Client: My target is a hemerythrin domain-containing protein from Clostridium, and my starting design is a 68-residue minibinder.

Target: MDAIDLMMDEHKYILRGLKLFKKLSVEILNSNTVDFVSFEKMILFVRNYADKHHHNKEEVVLFKKMETQLGQNMVKGPLSGMYIEHDLGRQHITLLEEALLRVKNGDLDSRVDIIANSVCYADLLTRHIDKEDKLIYTFARRALSQVDMEDVNVSCENIELEATKNQLQKEYISVLEELEKKYLD

Starting design: RKLTIVEIFQLRVSEFLKVKAKFPEEEKKELAKDFEGLFDLTLDGFEDVITPEELEEVMEIKALIRAN

Here is the predicted structure of the unmutated complex.
């Protein structure tokens, strides 16, 4: 399994988390209550698995290799869009966290901001992943030389081994399974 | 100086064509198809500011991606 296959598999876990954000938001609409613990678990999933682990491999390894080896001007437009969408995703999670705190402190009208940022994050990342799977990763796999692709594979493998030593994947996949059992069963 | 929208796409396609020239002939079609996807993704980012005249020129530049 090469690094691109690994990152496409990681997208499958992230998409499961995006569905959970929508389910948590629907539960607010149905019950008028916020499951703070589950939202907080999802924020940790996003920050540690989707962002620090997954997006970091994209930005530091794959996109960097594309920029250095394929011509800065050729890939700058598409990759700048991906970096911006990563940052917009981070902004939605920050706003979600702040809205959760306001609701905890009695500002129940801020439940609209919990829903808005959760759903906007899910919609943004769904389209973002589709662009990466269908366009960015496809071009990278074809255009990068065998040597450059192997460098990407080795770098991503080393990151993966370190995360596995820290139980990162197991921990956050377990969070998905827990919440899916609660909200999708 | 700042590049115009047309010059941005000219530069990107010019760099792609240098890469394509180094590929085996039988692989060029798929490489170009993949790059057209990236071209279209970038072009979507200019949707709100591109003039009809610029878009016409950019579409002529896009045609070069598949040209031999």
């Amino acid at each position: 399994m090469d690094a691109i296959d690994l990152m496409m598999d990681e997208h499958k876990y992230i998409l499961r988390g995006l569905k959970l954000f929508k389910k948590l938001s629907v539960e607010i609409l149905n019950s008028n209550t916020v499951d703070f613990v589950s939202f907080e678990k999802m924020i940790l999933f996003v920050r540690n698995y989707a962002d620090k682990h997954h997006h970091n491999k994209e930005e530091v390894v794959l996109f960097k290799k594309m920029e250095t080896q394929l011509g800065q001007n050729m890939v700058k437009g598409p990759l700048s869009g991906m970096y911006i969408e990563h940052d917009l995703g981070r902004q939605h999670i920050t706003l979600l966290e702040e809205a959760l705190l306001r609701v905890k402190n009695g500002d129940l009208d801020s439940r609209v901001d919990i829903i808005a940022n959760s759903v906007c994050y899910a919609d943004l990342l769904t389209r973002h992943i589709d662009k990466e799977d269908k366009l960015i990763y496809t071009f990278a796999r074809r255009a990068l030389s065998q040597v450059d692709m192997e460098d990407v594979n080795v770098s991503c493998e080393n990151i993966e081994l370190e995360a596995t030593k820290n139980q990162l994947q197991k921990e956050y996949i377990s969070v998905l399974e827990e919440l899916e059992k609660k909200y999708l069963d | 100086r700042k590049l115009t929208i047309v010059e941005i796409f000219q530069l990107r396609v010019s760099e792609f064509l240098k890469v394509k020239a180094k590929f085996p002939e039988e692989e060029k079609k798929e490489l170009a198809k993949d790059f057209e996807g990236l071209f279209d993704l970038t072009l979507d980012g200019f949707e709100d500011v591109i003039t009809p005249e610029e878009l016409e020129e950019v579409m002529e530049i896009k045609a070069l991606i598949r040209a031999n």

How does the binder sit?

Consultant: All structures and outcomes here are computed predictions, so experiments might show something different. The binder uses its first two helices. On helix 1, L11 rests against target N73, while R12, F16 and V19 surround target M74. Binder R12 also hydrogen-bonds to the backbone of target N73, and binder E15 to target N73 and the backbone at N73 and M74.

In the following loop, F23 meets target A143. Along helix 2, E30, L31, D34, F35, L38 and L41 cover a largely nonpolar target surface of M74, P78, L135, I136, F139 and A143, flanked by K131 and R142. Each step is compared with the baseline, the best design so far.

Client: The first step is binder E15→I. Would you tag it better, worse or a tie?

Consultant: Worse, by prediction. Glutamate hydrogen-bonds to target N73 and M74, which an isoleucine side chain cannot do. That loss is the likely cause, though the variant has no reliable pose to inspect.

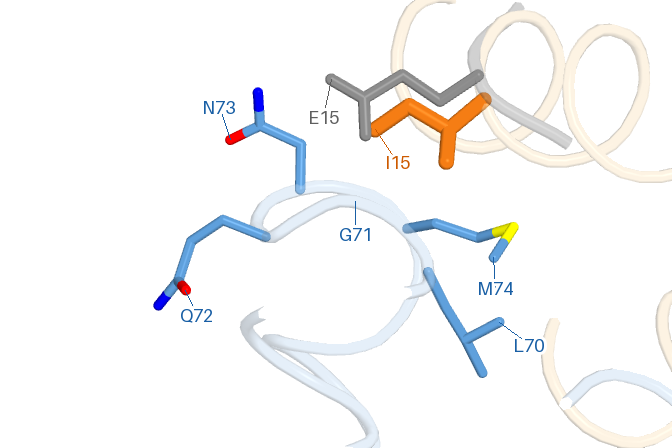
E15→I laid onto the baseline pose near target N73 and M74, with the old side chain gray, the new one orange and target residues blue. Each close-up shows one of several predicted models, with close polar atoms joined by dashes; the text follows the consensus of the predictions, so the two can differ.

Client: Does F16→T favour or disfavour binding?

Consultant: It is predicted to disfavour binding. The binder's phenylalanine lies against target M74, and aromatic rings pair well with methionine. The variant's placement is uncertain, but a small, polar threonine probably covers that side chain poorly.

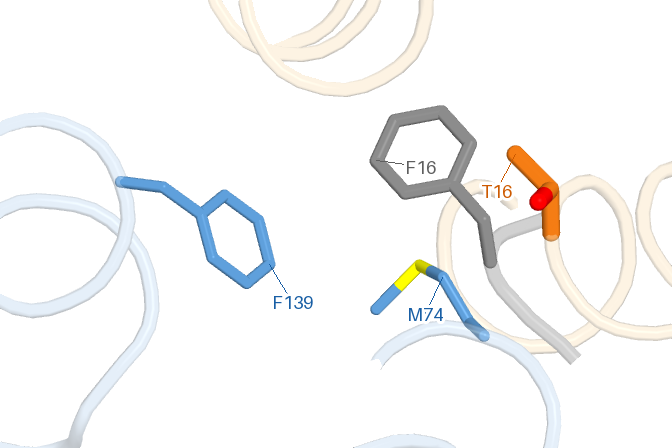
F16→T beside target M74 and F139.

Client: Does L38→T enhance binding?

Consultant: No, predicted binding falls sharply. Binder L38 nestles among target P78, L135, I136 and F139. No dependable pose emerges with threonine, which I suspect is too short and polar to fill this greasy patch.

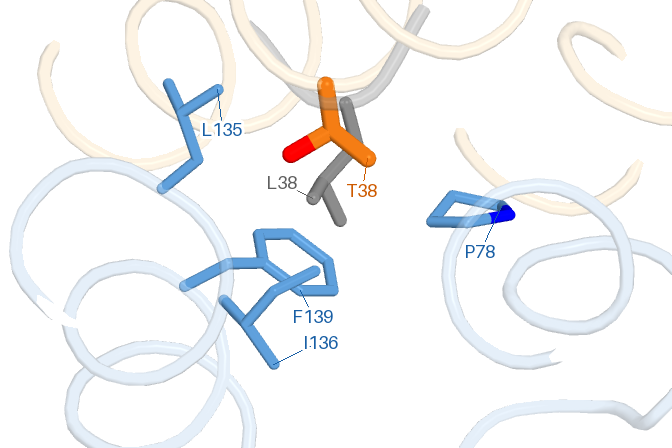
L38→T laid onto the baseline pose, with target P78, L135, I136 and F139.

Client: How would you label E30→D: better, worse or tied?

Consultant: A predicted tie, so the baseline stays. Binder E30 leans on target R142. Aspartate keeps that contact and adds a salt bridge, while binder R12 loses touch with target M74. The changes may offset each other, or an exposed charge pair may simply be worth little in water.

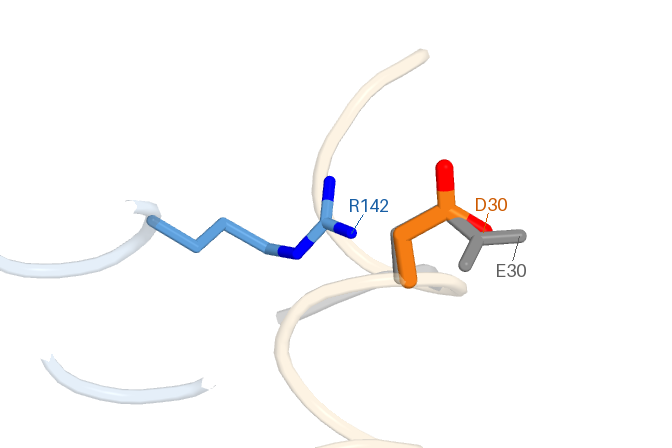
E30→D next to target R142.

Client: What is your view of E15→R, favourable or unfavourable?

Consultant: Strongly unfavourable for modelled binding. Glutamate can accept hydrogen bonds from the target backbone at N73 and M74, whereas arginine is a longer, positively charged donor. That mismatch is a plausible cause, although the new contacts cannot be established.

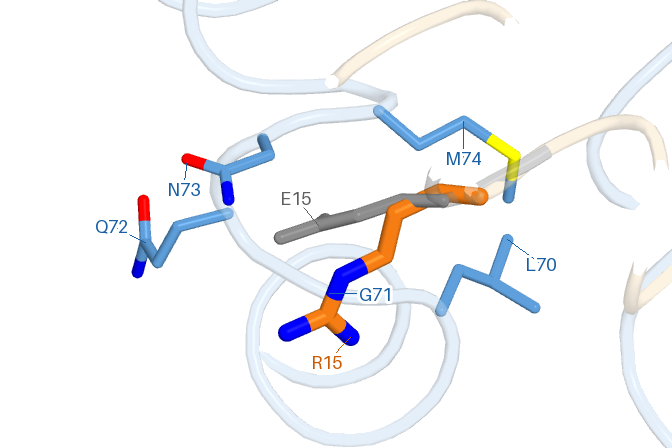
E15→R alongside the target stretch from L70 to M74.

Client: Do R12→A, E15→K, F35→L and L41→A together improve binding?

Consultant: No, they are expected to reduce it greatly, and no trustworthy pose results. In the baseline, binder R12 and E15 engage target N73 and M74, binder F35 spans target M74 and F139, and binder L41 meets target P78, K131 and L135. Shrinking three side chains and reversing a charge could disturb both helices' contacts, but no single substitution can be blamed.

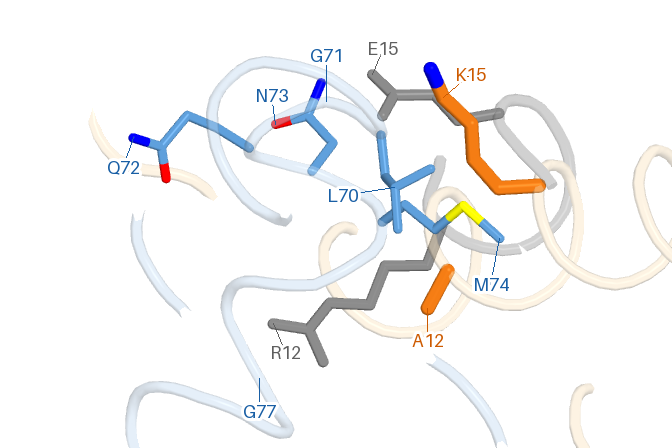
E15→K and R12→A near target N73, M74 and G77.

Client: Is L31→R better, worse or a tie?

Consultant: Far worse in the predictions. Binder L31 tucks against target F139, R142 and A143. Where arginine would settle is unclear, but it presumably brings positive charge into a mostly nonpolar spot beside the target's own arginine.

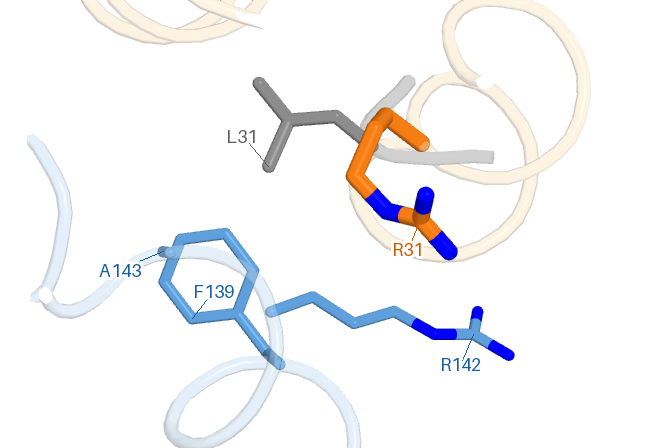
L31→R with target F139, R142 and A143.

Client: And does L31→W help or hinder binding?

Consultant: It hinders predicted binding, though less than arginine does. This variant also lacks a reliable pose. Tryptophan is hydrophobic but much bulkier than leucine, which suggests that the space by target F139 and A143 selects for size and shape too.

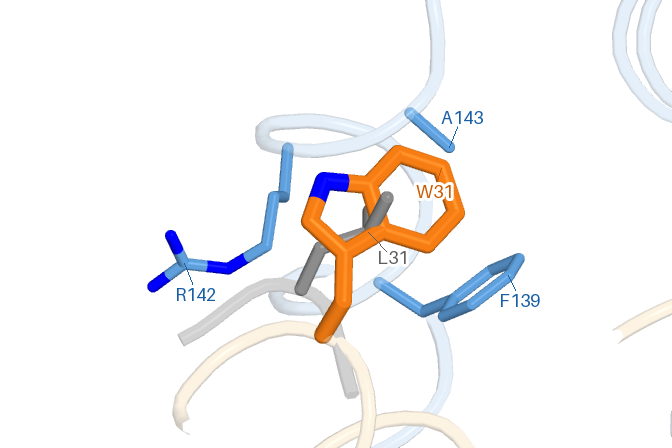
L31→W with target F139, R142 and A143.

Client: Is binding enhanced by combining E15→T, L31→M, F35→L and L41→E?

Consultant: No, computed binding is much weaker. Threonine may not reach the target backbone as E15 does, binder positions 31 and 35 change shape against target F139, and position 41 gains a charge near target P78 and L135. With simultaneous changes and an unresolved pose, these remain possibilities.

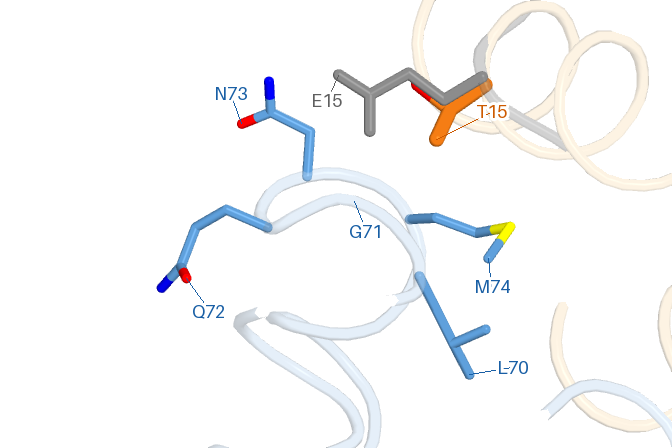
E15→T laid onto the baseline pose, beside target L70 through M74.

Client: Which tag fits F16→L: better, worse or tie?

Consultant: Worse, as modelled, so the starting design remains the baseline. Leucine keeps the position nonpolar, but its contacts are uncertain. Since threonine also falls short, I infer that target M74 is better served by phenylalanine's broad ring.

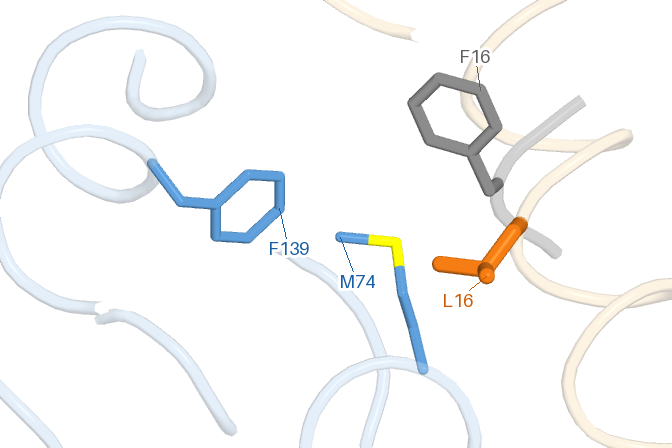
F16→L beside target M74 and F139.

Client: Would E30→A favour or disfavour binding?

Consultant: It strongly favours predicted binding and gives us a new baseline. Alanine still touches target R142, and binder R12 loses its hydrogen bond to the target N73 backbone, so the contacts do not explain the gain. Perhaps alanine steadies helix 2, or removes a charge crowded near binder D34. Aspartate would do neither, which fits its tie.

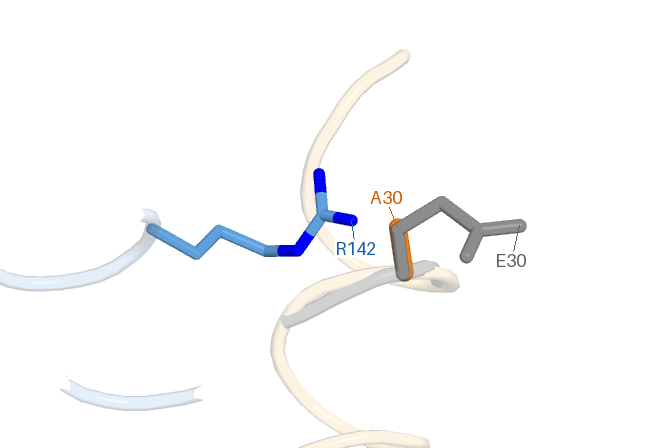
E30→A next to target R142.

Client: On that baseline, does F23→Y strengthen binding?

Consultant: No, it is predicted to weaken it greatly. Binder F23 now rests against target R142 and A143. Tyrosine trades that packing for hydrogen bonds to their backbone, and binder R12 regains its bond to target N73. New hydrogen bonds need not be a net gain: the hydroxyl must give up water, and may shift the ring from a better position.

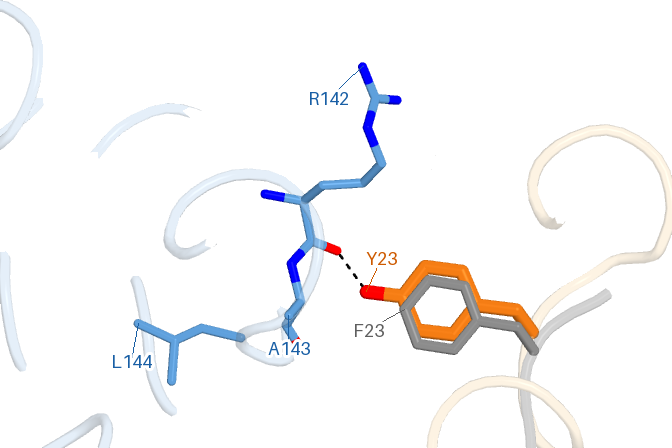
F23→Y near target R142, A143 and L144.

Client: How do you rate K2→P, E26→G, E56→A and R66→Y together: better, worse or level?

Consultant: Better, by prediction, and all four are carried forward. Binder position 2 is in a loop, 26 in helix 2, and 56 and 66 in helix 3. None holds a lasting target contact before or after, so the interface offers no explanation. An effect on the binder's own fold is possible, but the credit cannot be divided.

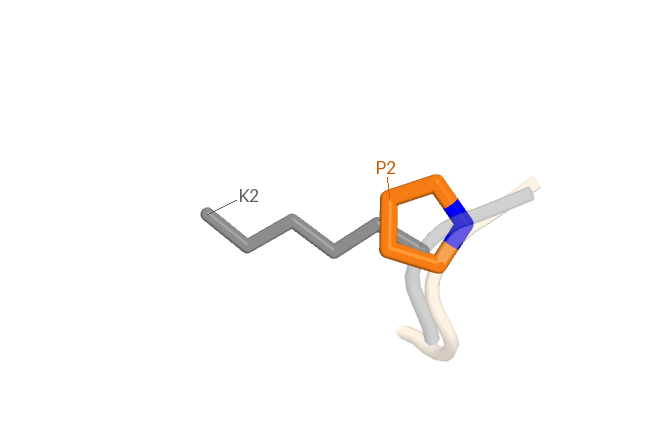
K2→P, with no target residue close enough to be drawn.

Client: Does G37→I work for or against binding?

Consultant: Heavily against it, in the model. Binder G37, on helix 2, only grazes target L135. Isoleucine makes fuller contact there, but binder L38 loses target I136 and binder L41 loses target L135. The added bulk seems to prop the helix away from the surface its neighbours cover.

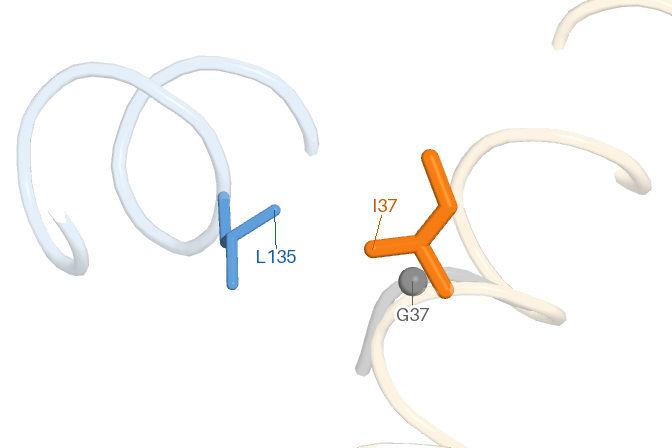
G37→I beside target L135.

Client: Does R12→M enhance binding?

Consultant: Yes, predicted binding improves, and the substitution joins the baseline. By this step, binder R12 lies against target M74 without its original hydrogen bond. Methionine keeps that contact and also reaches target P78, while binder E15 gains packing against target M74. A flexible, uncharged chain probably suits this nonpolar pair better.

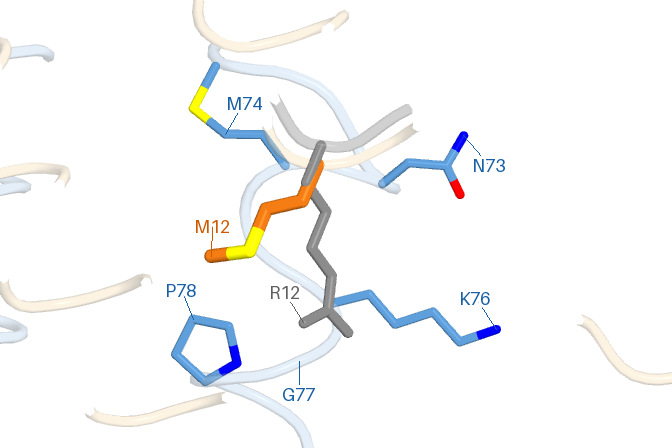
R12→M with target N73, M74, G77 and P78.

Client: Better, worse or tie for L11→Q, G37→A, L38→D and L41→M?

Consultant: Far worse, as computed, with no convincing pose. In the baseline, binder L11 touches target N73, and the other three positions lie around target L135. Burying aspartate in place of L38 is a natural suspect, given the threonine result, but this step does not isolate it.

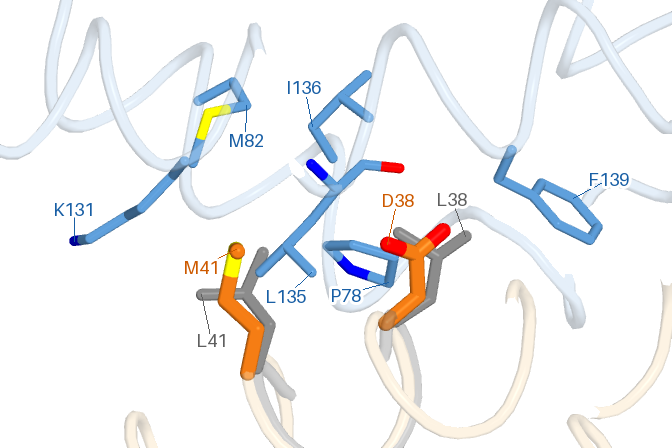
L38→D and L41→M laid onto the baseline pose, near target P78, K131, L135, I136 and F139.

Client: Do A30→W, D34→E, G37→S and L41→K favour or disfavour binding?

Consultant: They are expected to disfavour it strongly, so the baseline stands. Each position keeps roughly its old packing, but binder E34 lacks the salt bridge that D34 makes with target R142, and binder K41 puts positive charge beside target K131. Elsewhere, binder F23, L38 and T42 lose contact with target R142, I136 and G77, respectively. Helix 2 may be seated less well, though no one substitution is shown to cause that.

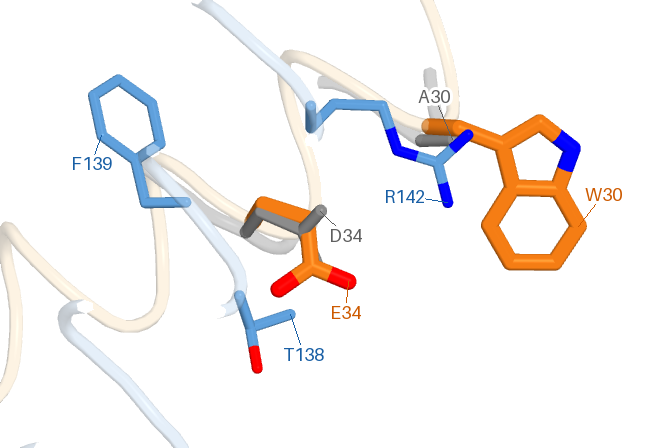
D34→E and A30→W near target T138, F139 and R142.

Client: Which design comes out best overall?

Consultant: The one carrying K2→P, R12→M, E26→G, E30→A, E56→A and R66→Y. It is predicted to bind far better than the start, with a confidently modelled interface.

Final design: RPLTIVEIFQLMVSEFLKVKAKFPEGEKKALAKDFEGLFDLTLDGFEDVITPEELAEVMEIKALIYAN

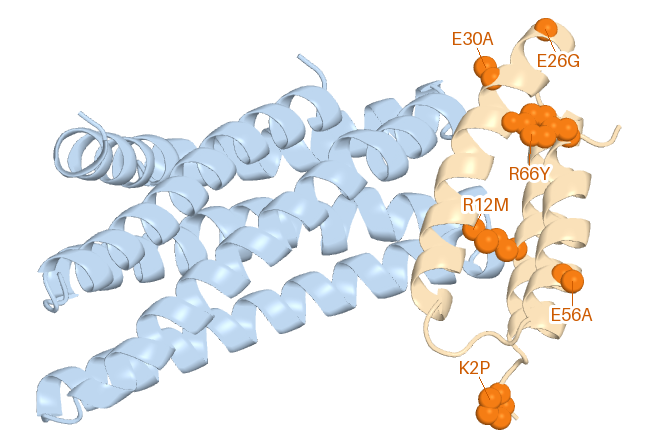
The whole final complex, with the target pale blue, the binder pale orange and side chains that differ from the start as orange spheres.

Client: So what does this target want from a binder?

Consultant: The predictions favour well-fitted nonpolar packing with specific polar anchors. On binder helix 1, that means glutamate at 15 to hydrogen-bond with target N73 and M74, phenylalanine at 16 against target M74, and methionine at 12 reaching target P78. In the loop, they prefer phenylalanine to tyrosine at 23.

On helix 2, they favour leucine at 31 by target R142 and A143, leucine at 38 in the hydrophobic patch around target L135 and F139, and small residues nearby: alanine at 30 and glycine at 37. Binder D34 supplies a salt bridge, and F35 and L41 extend the packing, though these are only changed in combinations, so their individual importance is less certain.

The predictions argue against a nonpolar or positive residue at binder position 15, positive charge or extra bulk at 31, a short polar residue at 38, and a large one at 37. An added contact is no assurance of better predicted binding, especially when existing packing is lost along the way.